Designing a nanobody against a phosphotransferase EIIB domain

How does a protein grip a surface where small hydroxyl-bearing side chains alternate with greasy ones? Covering the hydrocarbon releases water, but a buried hydroxyl needs a new partner. That is the problem at this site on a phosphotransferase system EIIB component type 2/3 domain-containing protein from Eubacteriales.

Target sequence: MARAFKILSACGSGIATSSHVATSIRQGMADRGVNVEVRTCGVNEMSGLIDNVKPTIIVSTTSLESVRNVGDIKVMSGVPLLTGIGKNQFFDEMEGYLKSIS

Starting nanobody: QVKLEESGGGLVQAGGSLRLSCAASGRTYSLDEMGWFRQTPGKERELVAAINLEDGDTHYADSVKGRFTISRDNAKSTVYLQMNSLKPEDTAVYYCAAFSERGLKVYWGPGTQVTVSS

Backbone model:
């Protein structure tokens, strides 16, 4: 069984867009044959979830300045998934990174 | 840092038109994209239209293609949403959004109500 890469997705304005971003990541990576698990959270929960989930990538549509433990984790903007502009480039970058560390 | 103010919402009969405006102020030179989202009670905000402020690339939700047009005036740090052929299904609160630092900062306006009566 292939192991799933763990993606943590953050939005700053409540739950309005977080489910859409997560769904887009799951579908985009499934289309490219990359197995991912996506967890959503608000920025206030992120430090604790980083420790528990140990994500490979953080996707964010909000500032992470208040998050103390981002460290060297790859950060990608979720905006292309919200706006639809640059979606393929987003998926190319995510796929390329995940394959480079697998 | 960035403040967004929407205007132009209101009540209109089906088949009518409205033009929404969103003026950005503050650190507007850092903005990469702007767009419009809409929300009905009990649902997530959904994309309506977005525009890249550098090259003018646009994207539209399927439900509004051919009826709505997003445009920009970079000198005024303002985007517009021209909404034609309005349907009752377009009734929602419309939110302006602005995106900076390659999307690590998202700003939202307070929203403006659009109501389309049949």
């Amino acid at each position: 069984m292939a192991r799933a890469f763990k993606i943590l997705s953050a939005c700053g304005s409540g739950i309005a867009t977080s489910s859409h971003v997560a769904t887009s990541i799951r579908q985009g990576m499934a289309d490219r044959g990359v197995n991912v698990e996506v967890r959503t959270c608000g920025v206030n929960e992120m430090s604790g979830l980083i420790d528990n989930v140990k994500p490979t990538i953080i996707v964010s549509t909000t500032s992470l300045e208040s998050v103390r433990n981002v460290g060297d984790i790859k950060v990608m903007s979720g905006v292309p998934l919200l706006t639809g502009i640059g979606k393929n480039q987003f998926f190319d970058e995510m796929e390329g990174y995940l394959k480079s560390i697998s | 840092q960035v403040k967004l103010e929407e205007s132009g919402g209101g009540l209109v009969q089906a088949g009518g038109s409205l033009r929404l405006s969103c003026a950005a102020s503050g650190r507007t030179y850092s903005l990469d994209e702007m767009g419009w989202f809409r929300q009905t009670p009990g649902k997530e905000r959904e994309l309506v239209a977005a525009i890249n402020l550098e090259d003018g690339d646009t994207h539209y939700a399927d439900s509004v293609k051919g009826r709505f047009t997003i445009s920009r005036d970079n000198a005024k740090s303002t985007v517009y949403l021209q909404m034609n052929s309005l349907k009752p299904e377009d009734t929602a609160v419309y939110y302006c959004a602005a995106f900076s630092e390659r999307g690590l900062k998202v700003y939202w306006g307070p929203g403006t109500q659009v109501t389309v009566s049949s």

Numbering runs sequentially along each chain, without an antibody scheme. All structures and outcomes here are computed predictions, judged at the interface and never measured.

At the start, binder F37, L47, A50, H59 and F99 gather around the target's helical V79, L82 and T83, while binder E33 hydrogen-bonds to T83. The binder's third loop, CDR3, reaches target T61, S63, V75 and S77. Each variant is made from the best design so far and compared with it.

What happens with S30->D, D55->Y and E101->M, one in each binding loop?

Result: The variant ranks better, and all three mutations are kept. Binder E101 had no steady contact, whereas methionine lies against target S77, V79 and P80. Positions 30 and 55 still make no lasting contact, and binder V106 leaves target T61. A flexible nonpolar chain on valine and proline is the likeliest benefit, though it is not tested alone.

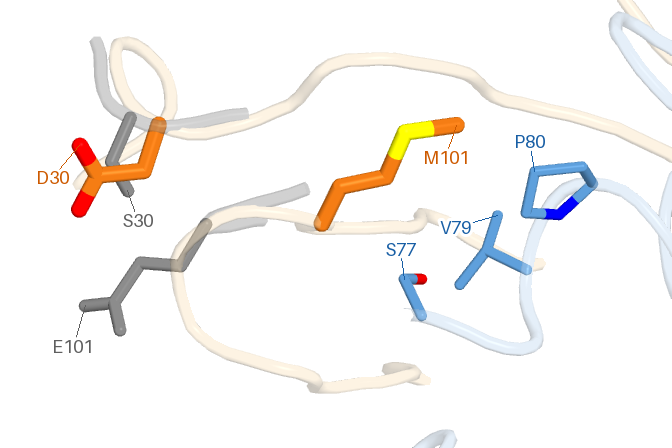
E101->M and S30->D with target S77, V79 and P80 (old side chains gray, new orange, target blue). Only one of the repeated predictions is pictured each time, with dashes for its possible hydrogen bonds; the description keeps to bonds found in a majority of the models.

What about I51->L and H59->F in CDR2, with L104->T in CDR3?

Result: Binding is far less likely, by the model. Binder H59 lay against target T83 and G84, while L104 touched T62, L64 and S77 and formed backbone hydrogen bonds with T62 and S63. The variant has no reliable placement, so the cause is unclear.

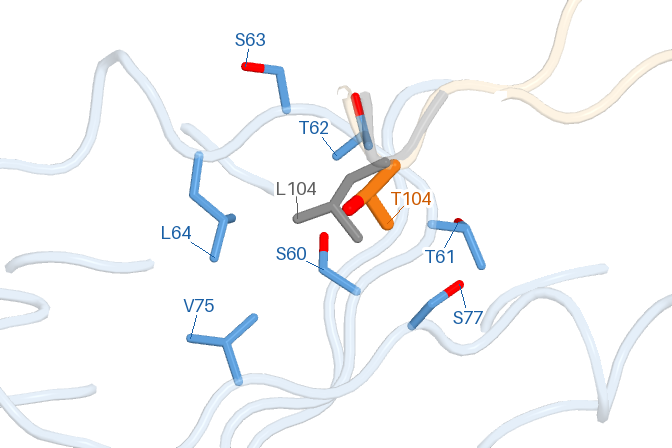
L104->T overlaid on the earlier pose, with target S60 through L64, V75 and S77.

How does G103->R fare on its own?

Result: It ranks far worse. The binder's glycine only grazed target S63, and the model cannot place the variant confidently. The contacts do not explain so large a change.

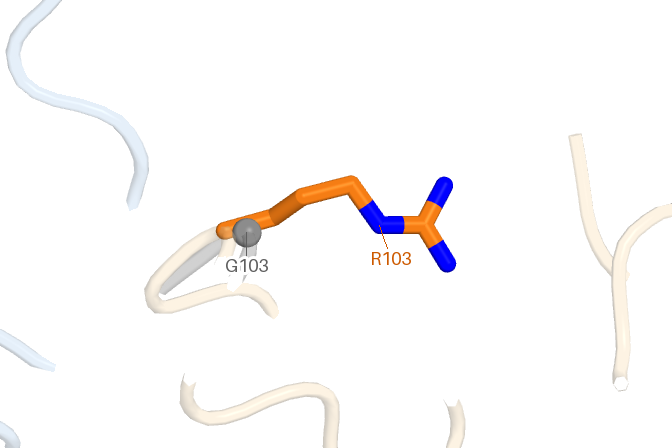
G103->R overlaid on the earlier pose, with no target residue near enough to draw.

What follows from T58->S and F99->Y?

Result: The pair is expected to reduce affinity sharply, and no dependable pose emerges. Binder T58 hardly reached target I85, but F99 rested on V79 and T83. Tyrosine's hydroxyl may be costly to bury there, although the two mutations are not separated.

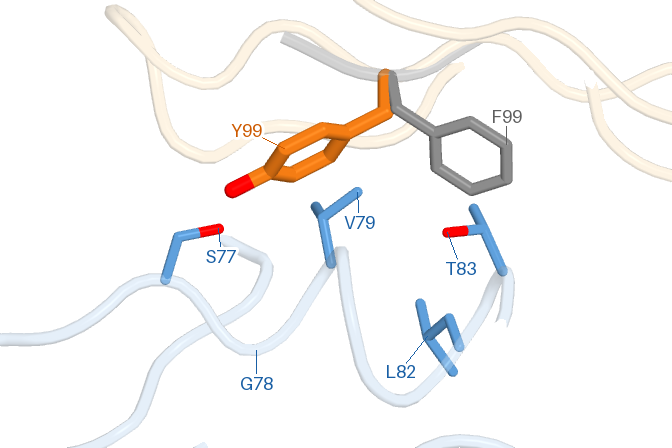
F99->Y overlaid on the earlier pose, with target S77, G78, V79, L82 and T83.

And if L104->T is paired with N52->D?

Result: This variant ranks worse. Binder position 52 skims target I85 as before. T104 keeps the backbone bond to target T62 but loses the one to S63, along with leucine's packing. Threonine is probably too short to fill that space.

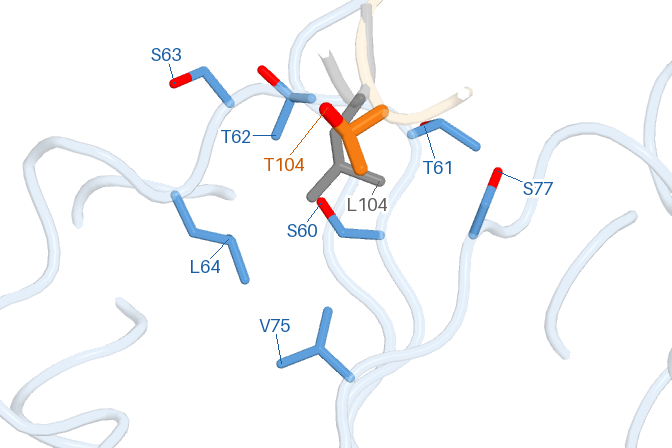
L104->T with target S60 through L64, V75 and S77.

Where do A50->I and L104->N lead?

Result: By the model, the variant is much less likely to bind. It docks differently: binder position 50 leaves target T83 and brushes S13 and T17, while N104 hydrogen-bonds to target H20. Crowding at 50 or lost leucine packing could each drive the move.

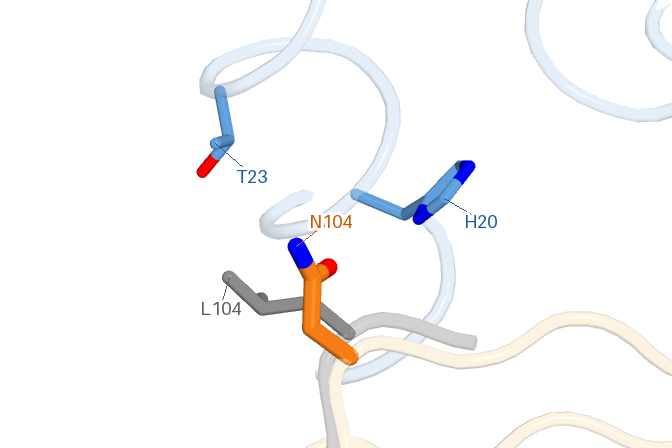
L104->N with target H20 and T23, the earlier binder overlaid on the variant's pose.

What do N52->D, D57->E and L104->R do together?

Result: They are expected to reduce affinity. Binder positions 52 and 57 stay at the fringe of target I85. R104 reaches target V75 and S77 and keeps the backbone bond to T62, but loses L64 and the S63 bond. Length alone seems not to replace leucine's shape, though N52->D may contribute.

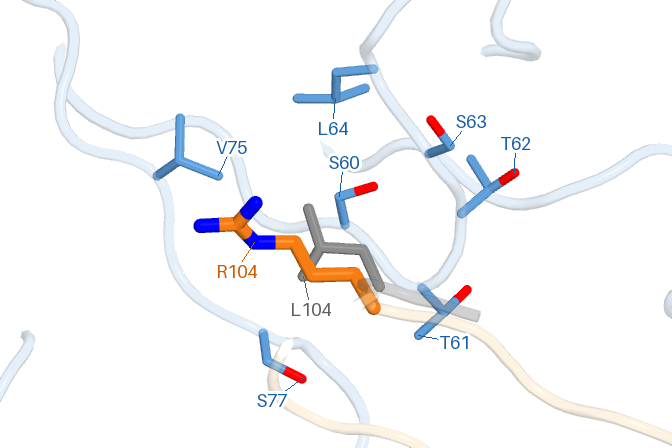
L104->R with target S60 through L64, V75 and S77.

How does the binder respond to H59->T and F99->R?

Result: It ranks far worse and cannot be placed with confidence. Both of the binder's original rings lay against target T83. Removing them, and putting a charge near target V79, plausibly undermines that patch.

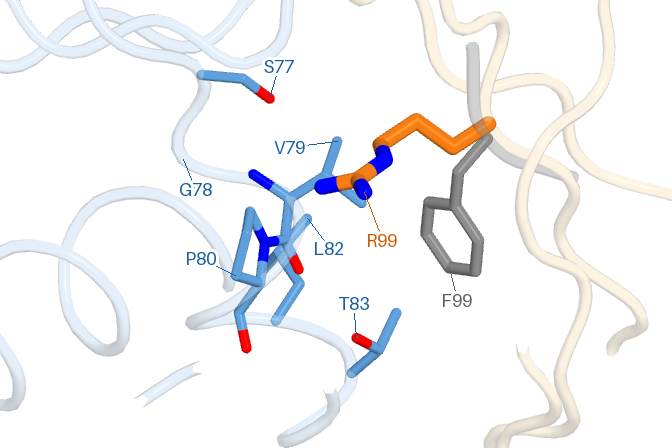
F99->R overlaid on the earlier pose, with target S77 through P80, L82 and T83.

What comes of D57->N with G103->S?

Result: The model finds binding far less likely and gives no trustworthy pose. Binder D57 and G103 were only marginally in touch with target I85 and S63, respectively, so the contacts offer no explanation.

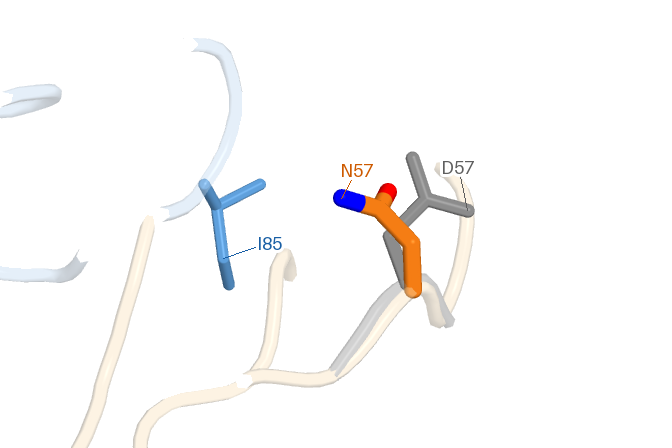
D57->N overlaid on the earlier pose, with target I85.

What does E33->M alone do in CDR1?

Result: It is expected to enhance affinity and is carried forward. Methionine gives up glutamate's hydrogen bond to target T83, keeps the packing on T83 and I85, and adds V79. Binder F99 also gains target L82. Nonpolar coverage appears to be worth more here than a bond that requires stripping water from a carboxylate.

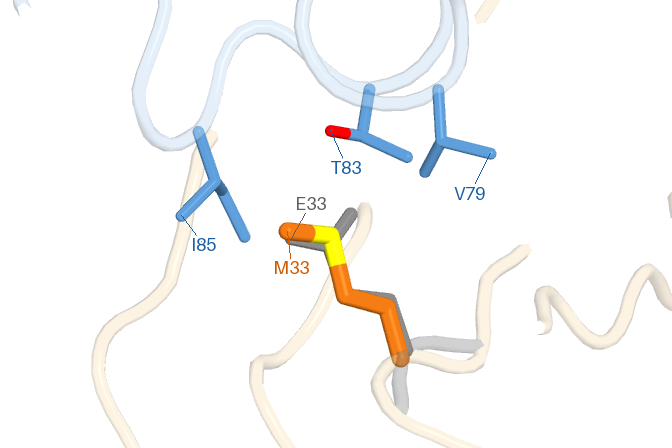
E33->M with target V79, T83 and I85.

What is the effect of Y29->F and S100->D?

Result: The ranking is about the same, and neither mutation is kept. These binder positions have no steady hold on the target before or after.

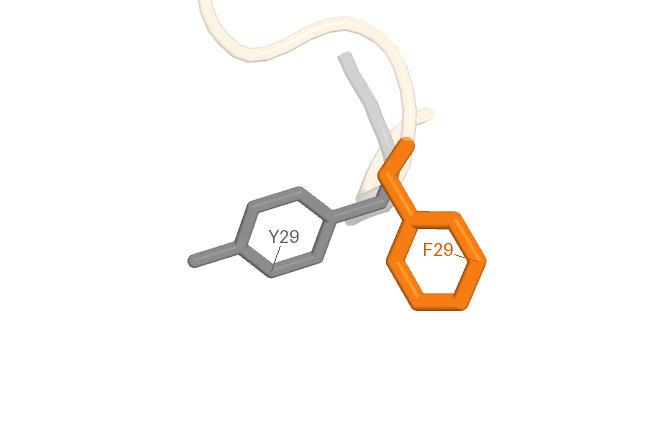
Y29->F, with no target residue near enough to draw.

How about N52->R with K105->S?

Result: The variant is more likely to bind, by the model, and becomes the best design so far. Binder R52 rests on target I85, which asparagine only skimmed, perhaps using the hydrocarbon part of its long chain. Position 105 remains peripheral, brushing target T61 and V79 instead of T61 and S63. Either mutation could contribute.

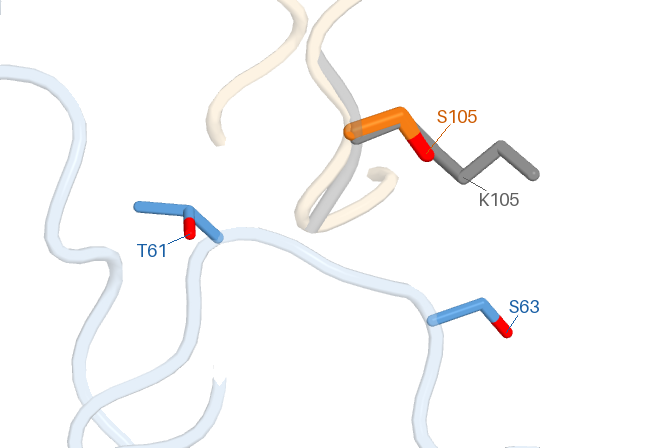
K105->S with target T61 and S63.

What happens with M33->F, D57->E and F99->I?

Result: A large reduction in affinity is expected. Binder F33 keeps methionine's partners and E57 settles on target I85, but I99 retains only V79, losing L82 and T83. Binder R52 also loses I85, and L104 loses target V75. Isoleucine probably cannot span the helix as the ring does, though the other mutations may share responsibility.

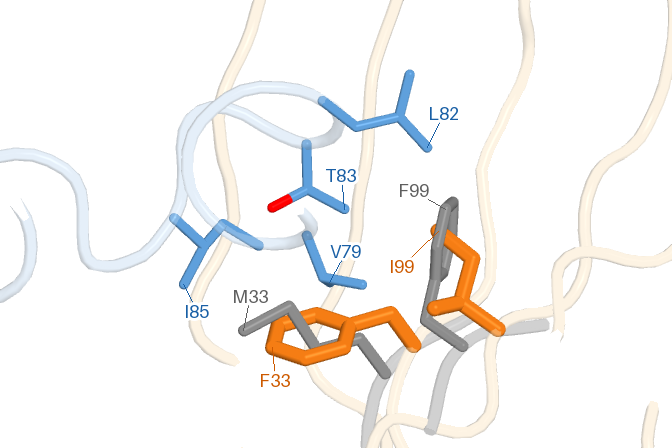
M33->F and F99->I with target V79, L82, T83 and I85.

What does G103->L do by itself?

Result: Predicted affinity is essentially unchanged, and glycine stays. Leucine likewise just grazes target S63, while binder W108 loses target I15. Since leucine is tolerated, neither bulk nor the loss of glycine accounts for the earlier outcomes at 103.

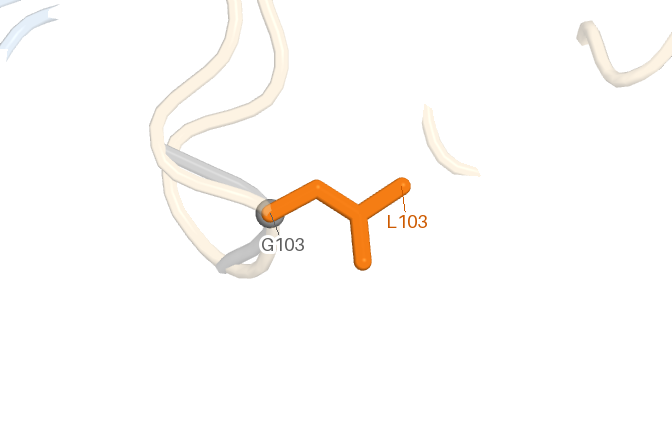
G103->L, with no target residue near enough to draw.

How do R52->K, L104->I and S105->G fare?

Result: Together they rank far worse. Binder K52 lets go of target I85. I104 packs against target S60, L64 and S77 but loses V75 and both backbone bonds. Binder M33, F99 and M101 each lose a partner, even as E44 gains target T17 and S19. Branching next to the backbone at 104, or a more flexible 105, may unsettle CDR3.

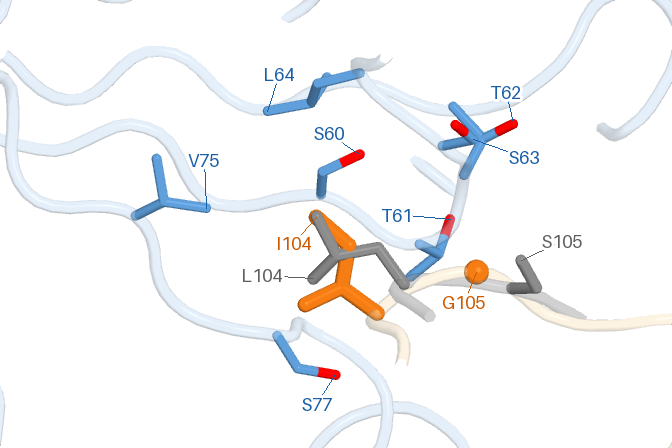
L104->I and S105->G with target S60 through L64, V75 and S77.

What follows from A50->N and S105->H?

Result: The model makes this variant much less likely to bind. Binder N50 and H59 both gain hydrogen bonds to the backbone of target T83, while H105 stays peripheral. However, binder M33 loses target V79, M101 loses S77, and L104 loses its S63 bond. The new bonds may come at the price of a poorer overall fit.

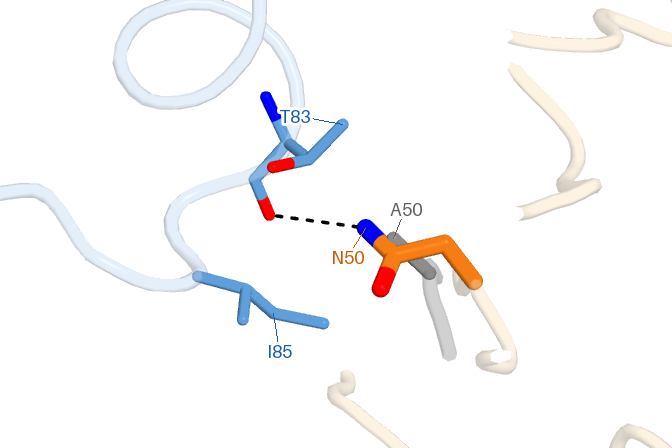
A50->N with target T83 and I85.

The best design overall carries S30->D, E33->M, N52->R, D55->Y, E101->M and K105->S. It ranks far better than the start, with a confidently predicted interface.

Final sequence: QVKLEESGGGLVQAGGSLRLSCAASGRTYDLDMMGWFRQTPGKERELVAAIRLEYGDTHYADSVKGRFTISRDNAKSTVYLQMNSLKPEDTAVYYCAAFSMRGLSVYWGPGTQVTVSS

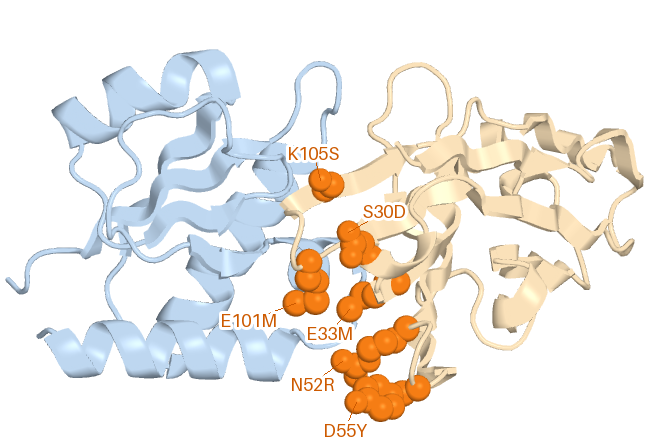
The final complex, target pale blue and binder pale orange, with changed side chains as orange spheres.

So what does this target want? The predictions favor nonpolar coverage of its V79, P80, L82, T83 and I85. The binder supplies methionines at 33 and 101 and phenylalanine at 99, supported by F37, L47, a small A50, H59 and the long R52. They also favor leucine at binder 104, whose side chain meets target L64, V75 and S77 while its backbone bonds to T62 and S63. Binder E44 and W108 add contacts with target A16 and I15.

The predictions argue against arginine at 103, against trading packing for extra hydrogen bonds, and against replacing A50, H59, F99 or L104, although those four were only ever mutated alongside other positions.